A nanobody against an S1 motif domain-containing protein from Flavobacteriales

A site built mostly from beta strands poses a mixed chemical problem: exposed backbone groups need hydrogen-bond partners, nonpolar side chains need cover, and the charges among them must be paired or left in water. Here such a site, on an S1 motif domain-containing protein from Flavobacteriales, is the target of a 122-residue nanobody.

Target sequence: MKDDSKNQITITINSVDKETKQRRVNKFDTVVVRKEGIGYLMKTFDKVGQYVTDSTGSVKIRIDSSKICDISVSGLNVLGGDMYNPGYLKDGQEVNIEVISIENR

Starting binder: EVQVVESGGGLVQPGGSLRLSCAASGFSLSDPDIVLGWYRQAPGNQHERVAIIYGLGLTLYPDSVKGRFTISRDNAKNTGYLQMNSLKSEDTAVYYCATFRDTPDPNSIGYWGQGTQVTVSS

Predicted starting complex, target first:
């Protein structure tokens, strides 16, 4: 069994408006990290972290790089997110997650 | 016990249609905090979000499937659906249904199933 501590990495999440391609400065979006887990009868999708972007629209988060991870970003009437396979994300990486408007649905 | 079970996959020709089902048990899809999503993965590729539906009915799709895929749910049957039309070879993947609660609760646990294979081949 591998030591899980060596698979924990720190990455930077940038919250980005999909239409303008600009960072969402001063919006303080919420970033939620979920990872695959093994439940009794089926796979789980466990919340392992919740963060808020800073004034520049960025936040550093910690993830388990050995697991499938889902990273969701939400703010006032915006939502986005992406999923990442084991080994895809690297320590120190910056990741842009694009959010789109949801207020007209 | 809480689970979601995908079904409805299969082999289809390009241009065809399939409807996937996501049967939920042990919790209610009618809860407005529950988010249901469809994800897919082809070998060698990242998992991709292909459809999300929130408890109030908001839906989101990536550009790759927009206009061709429709997510829905039937709360009385506690079942979600993905209607896939105008299928292309690029849609070939294992499709997974996942649910989770969109709340600040740090103990929120989501679930995802074993997947159902969709193969689009001429």

Computation, not measurement, supplies every structure and decides whether a swap strengthens, weakens or maintains binding. Numbering runs sequentially along each chain and follows no antibody scheme. All swaps are in the binder, and each mutant is made from and compared with the incumbent, the best design so far.

1. Arginine 101 to serine alters a CDR3 residue whose backbone hydrogen-bonds to target Arg34. The predicted consequence is that binding holds, and the incumbent stays. The mutant's placement is uncertain, but a backbone contact plausibly has little need of the arginine side chain.

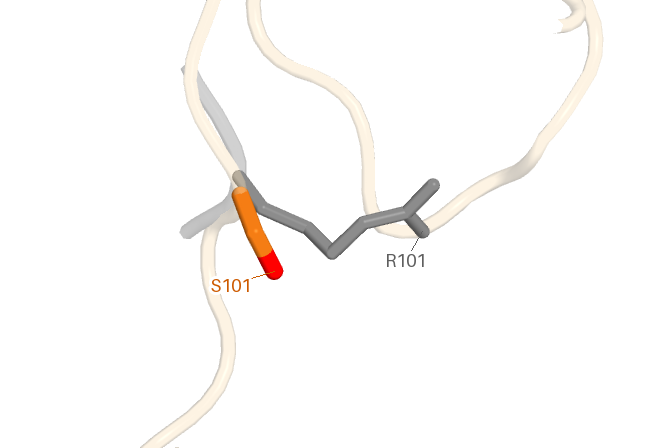
Arginine 101 to serine, with the old side chain gray and the new one orange; target residues, where drawn in close-ups, are blue. Here and below, any dashes link polar atoms that lie close in one sampled model; the description keeps to bonds found in a majority of the models.

2. Proline 106 to isoleucine changes a CDR3 residue that grazes target Lys47. Engineered into the incumbent, the swap tightens predicted binding and is carried forward. Isoleucine also only grazes Lys47, so contacts do not explain the gain; removing the proline ring may let the loop settle more comfortably.

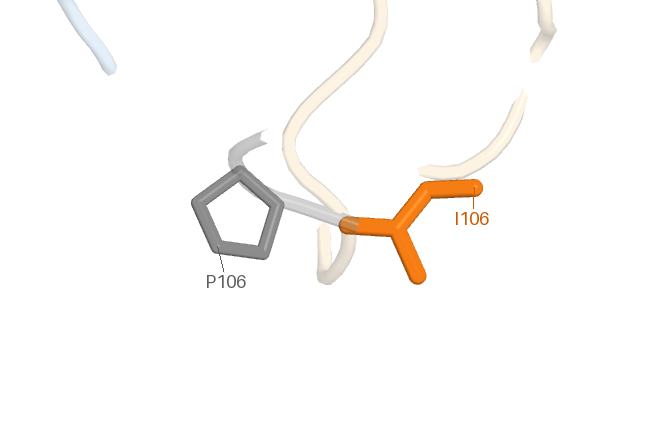
Proline 106 to isoleucine, with the old binder laid onto the new pose.

3. Threonine 103 to lysine and serine 108 to glutamine come together in CDR3. Both original residues brush target Lys47, and the serine also brushes target Arg34. The pair is computed to be affinity-reducing. No reliable pose emerges; added bulk or a positive charge near these basic residues could be responsible.

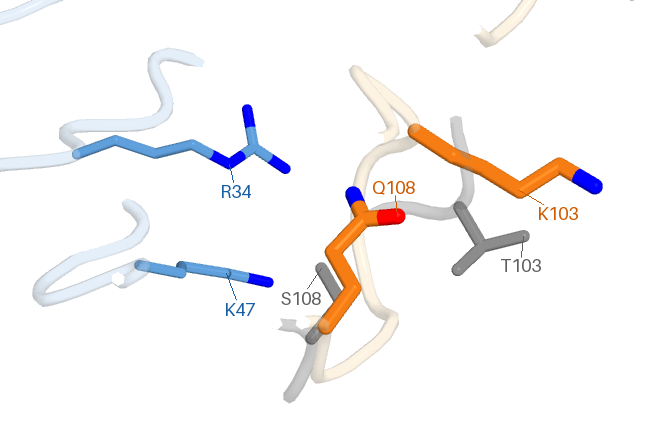
Threonine 103 to lysine and serine 108 to glutamine, with target Arg34 and Lys47.

4. Leucine 60 to valine shortens a CDR2 side chain resting on target Leu79. As modelled, it appears to leave binding unaffected, and the incumbent keeps leucine. Valine still reaches Leu79, which suggests that either aliphatic group covers it adequately.

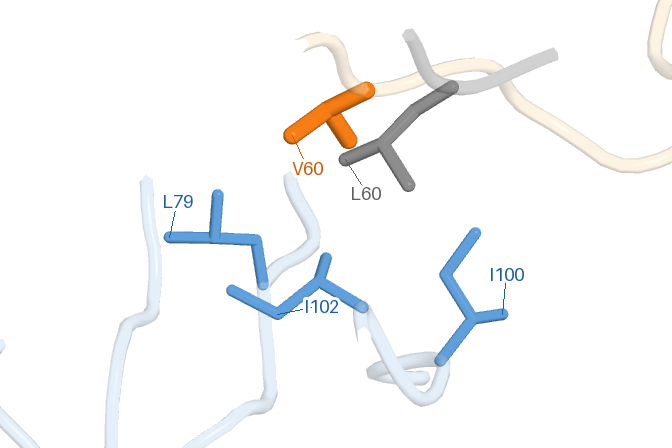
Leucine 60 to valine, with target Leu79, Ile100 and Ile102.

5. Glycine 110 to leucine accompanies tyrosine 111 to methionine in CDR3. The glycine shares a main-chain hydrogen bond with target Phe45, while the tyrosine lies against target Met42 and Thr44. The binder is now expected to bind far less readily, and cannot be placed with confidence. Disturbed backbone pairing and lost aromatic packing are both plausible causes.

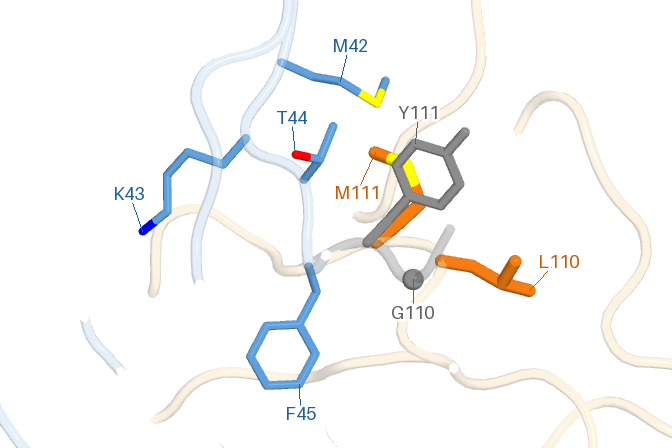
Glycine 110 to leucine and tyrosine 111 to methionine, overlaid on the earlier pose beside target Met42 through Phe45.

6. Threonine 103 to tyrosine enlarges a residue in marginal contact with target Lys47. In consequence, predicted binding worsens. The mutant has no dependable pose, and so faint an original contact explains little; the loop may simply accommodate threonine better.

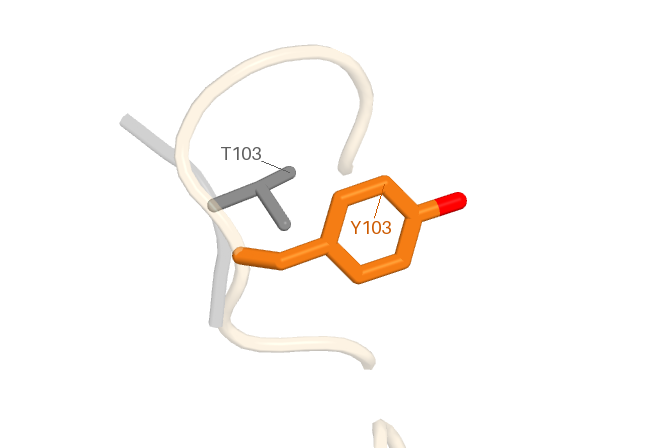
Threonine 103 to tyrosine in close-up.

7. Tyrosine 54 to glycine removes a CDR2 ring lying on target Leu79, while arginine 101 to phenylalanine replaces a residue that now only skims target Arg34. Built into the incumbent, the swaps loosen modelled binding and leave the new contacts uncertain. Since position 101 tolerates serine, the missing tyrosine ring is the likelier cause, though phenylalanine may carry its own cost.

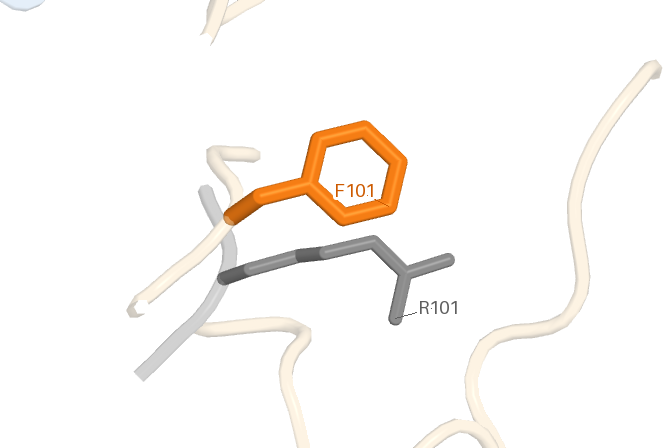
Arginine 101 to phenylalanine in close-up.

8. Leucine 58 to histidine is paired with threonine 103 to aspartate. The leucine, in CDR2, sits against target Ile102 and Arg105; the threonine lightly meets target Lys47. The prediction is reduced affinity, without a trustworthy pose. Histidine may be too polar for its neighbours, or position 103 may resist replacement even by a charge complementary to lysine.

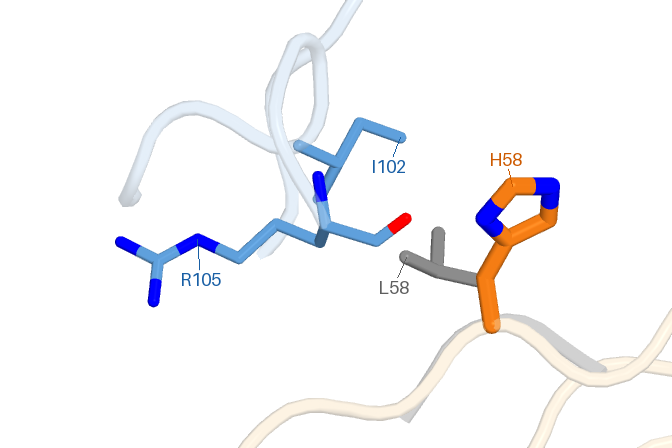
Leucine 58 to histidine, overlaid on the earlier pose beside target Ile102 and Arg105.

9. Leucine 58 to isoleucine reshapes the side chain on target Ile102 and Arg105, and glycine 110 to lysine alters the backbone partner of target Phe45. In the model, the combination appears to impair binding severely. Its geometry is unresolved. Lysine, much the more drastic replacement, is the stronger suspect, although its effect is not isolated.

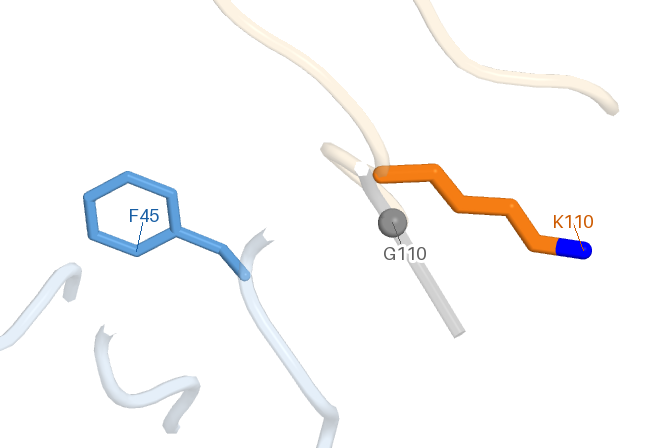
Glycine 110 to lysine, with target Phe45.

10. Leucine 58 to histidine returns, now with aspartate 105 to glutamine. The leucine contacts target Ile102 and Arg105, whereas the CDR3 aspartate has no consistent partner on the target. This mutant is predicted to bind much less readily, with no well-defined pose. Histidine may again pack poorly, or the aspartate may help shape its own loop.

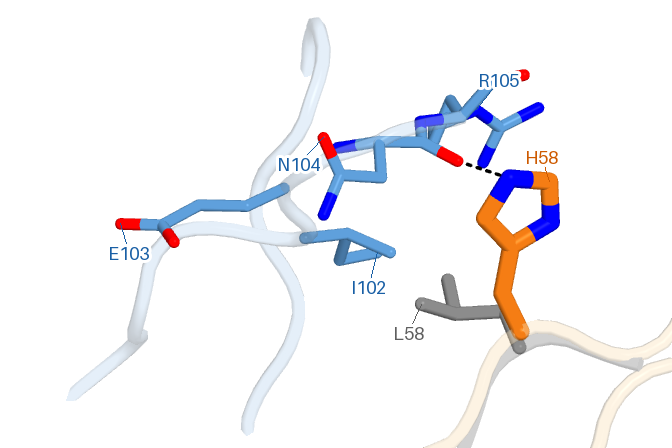
Leucine 58 to histidine, with target Ile102 through Arg105.

11. Proline 104 to leucine changes a CDR3 residue whose backbone hydrogen-bonds to target Lys47. Computed binding holds, and the swap is not adopted. Leucine makes only glancing contact with target Lys47 and Gln50, so the original hydrogen bond seems dispensable.

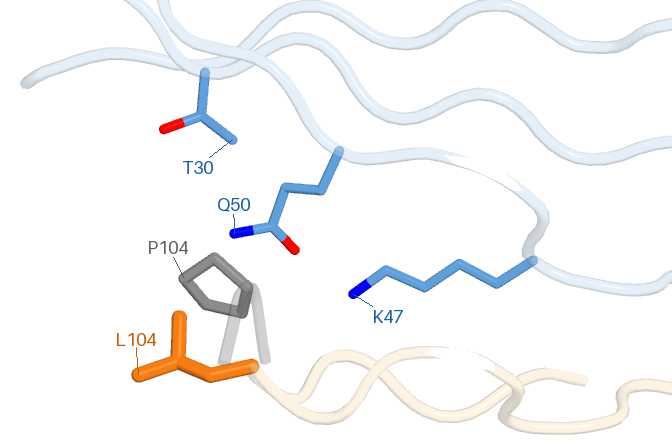
Proline 104 to leucine, with target Thr30, Lys47 and Gln50.

12. Glycine 110 to arginine, made alone, adds a long cationic side chain where the backbone pairs with target Phe45. Introduced into the incumbent, it greatly loosens predicted binding. No convincing pose remains. As with leucine and lysine here, a reasonable inference is that close backbone pairing leaves little room for a large side chain.

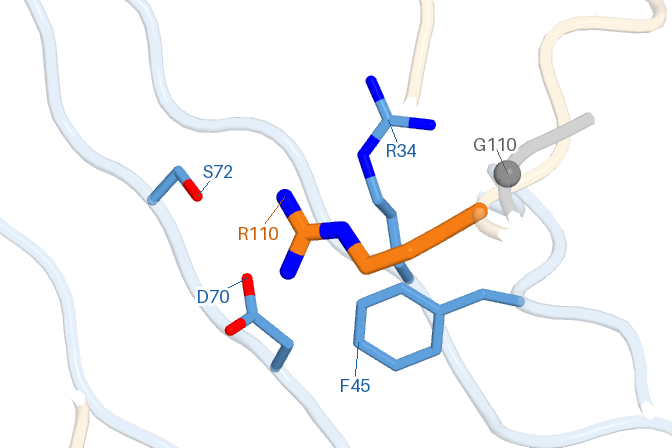
Glycine 110 to arginine, overlaid on the earlier pose beside target Arg34, Phe45, Asp70 and Ser72.

13. Leucine 56 to aspartate and leucine 58 to phenylalanine both fall in CDR2. The first leucine has no stable target contact; the second rests on target Ile102 and Arg105. The pair is computed to be affinity-enhancing, and this mutant becomes the incumbent. Asp56 forms a salt bridge with target Arg105, Phe58 keeps both of leucine's partners, and binder Tyr54 now also meets that arginine. Charge pairing and aromatic cover probably suit its guanidinium group and aliphatic stem, but neither swap can be credited alone.

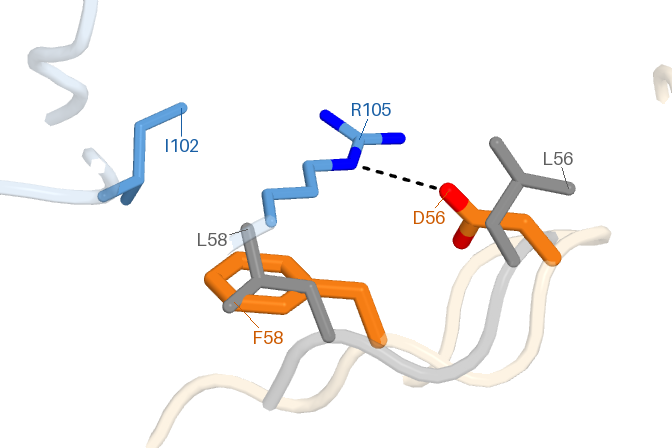
Leucine 56 to aspartate and leucine 58 to phenylalanine, with target Ile102 and Arg105.

14. Glycine 110 to arginine recurs in the new incumbent, where the glycine still pairs with the backbone of target Phe45. Modelled in this setting, it again appears to impair binding severely, leaving no credible pose. The revised CDR2 apparently cannot offset the presumed crowding.

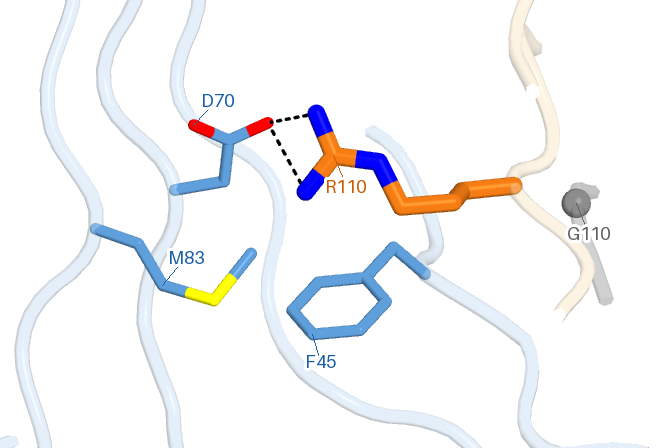
Glycine 110 to arginine, with target Phe45, Asp70 and Met83.

15. Tyrosine 54 to phenylalanine comes with serine 108 to lysine. The tyrosine lies against target Leu79 and Arg105, and the serine now shares a main-chain hydrogen bond with target Lys47. The binder is expected to engage far less readily, and its contacts cannot be assigned. Lysine may crowd or repel Lys47, though the lost tyrosine hydroxyl could also matter.

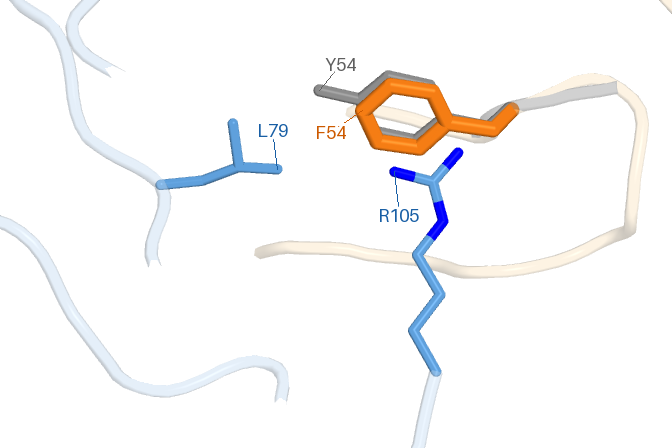
Tyrosine 54 to phenylalanine, overlaid on the earlier pose beside target Leu79 and Arg105.

16. Tyrosine 111 to tryptophan widens the ring lying over target Met42 and Thr44. Predicted binding worsens sharply, and the mutant finds no secure placement. Together with the methionine mutant, this suggests a need for tyrosine's shape or hydroxyl beyond mere nonpolar bulk.

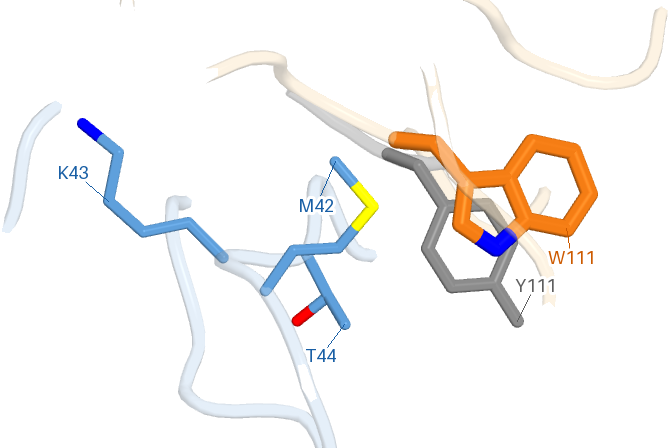
Tyrosine 111 to tryptophan, overlaid on the earlier pose beside target Met42, Lys43 and Thr44.

17. Serine 108 to phenylalanine puts a ring on the residue whose backbone pairs with target Lys47. Engineered into the incumbent, it greatly loosens computed binding, and the pose is indeterminate. Glutamine, lysine and phenylalanine all exceed serine in size, so crowding is a likely common cause, although only this swap is tested alone.

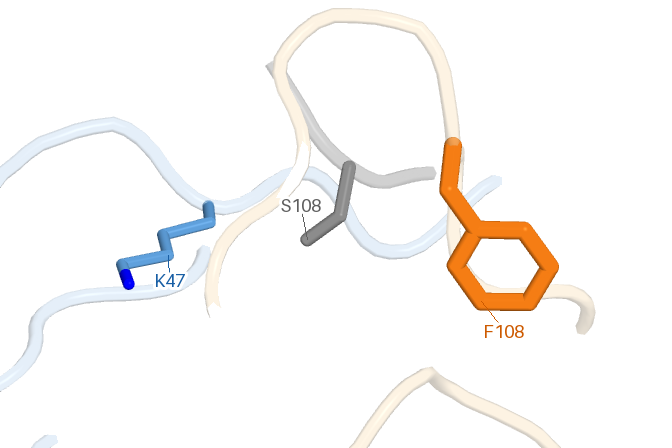
Serine 108 to phenylalanine, overlaid on the earlier pose beside target Lys47.

18. Phenylalanine 100 to tyrosine adds a hydroxyl to a CDR3 ring seated against target Arg34 and Phe45. The prediction is enhanced affinity, and the swap is kept. Tyrosine has the same partners, so contacts leave the gain unexplained; a more polar ring may suit the neighbourhood of the arginine.

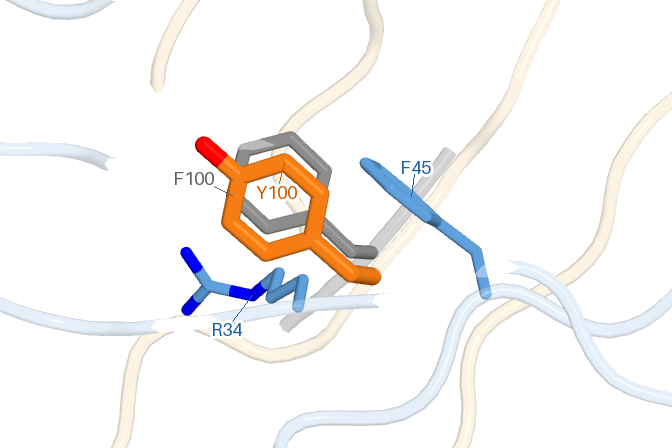
Phenylalanine 100 to tyrosine, with target Arg34 and Phe45.

Mutant 18 is the best design overall, combining leucine 56 to aspartate, leucine 58 to phenylalanine, phenylalanine 100 to tyrosine and proline 106 to isoleucine. Its predicted binding is far better than that of the starting binder, and its interface is modelled with moderate confidence.

Final binder: EVQVVESGGGLVQPGGSLRLSCAASGFSLSDPDIVLGWYRQAPGNQHERVAIIYGDGFTLYPDSVKGRFTISRDNAKNTGYLQMNSLKSEDTAVYYCATYRDTPDINSIGYWGQGTQVTVSS

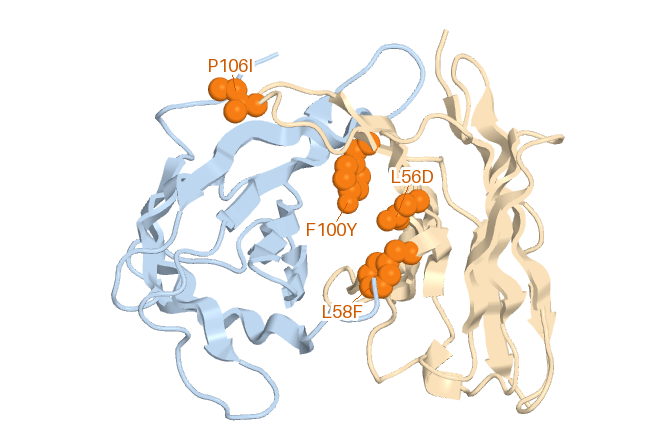
The final complex, with the target pale blue, the binder pale orange and side chains that differ from the start as orange spheres.

Against this target, the predictions favor backbone pairing supported by fitted side chains. Binder Ser108, Gly110 and Trp112 hydrogen-bond to the main chain of target Lys47, Phe45 and Lys43, respectively. The preferred CDR3 has a small residue at 108, glycine at 110, tyrosines at 100 and 111, threonine at 103 and isoleucine at 106. In CDR2, the favored arrangement gathers Tyr54, an acid at 56 and a nonpolar ring at 58 around target Arg105, with leucine or valine at 60 covering target Leu79.

The framework also carries part of the modelled interface, although no swap tests it. Binder Arg49 and Asp63 form salt bridges with target Asp70 and Lys18, binder Tyr39 and His47 cover target Met83, and binder residues 45 to 47 hydrogen-bond to target Asn85.

Binder positions 101 and 104 appear to allow some latitude. The predictions weigh most heavily against bulky side chains at 108 or 110 and tryptophan at 111, and plainly against tyrosine at 103. On the weaker evidence of paired swaps, they also discourage histidine at 58 and replacement of binder Tyr54 or Asp105.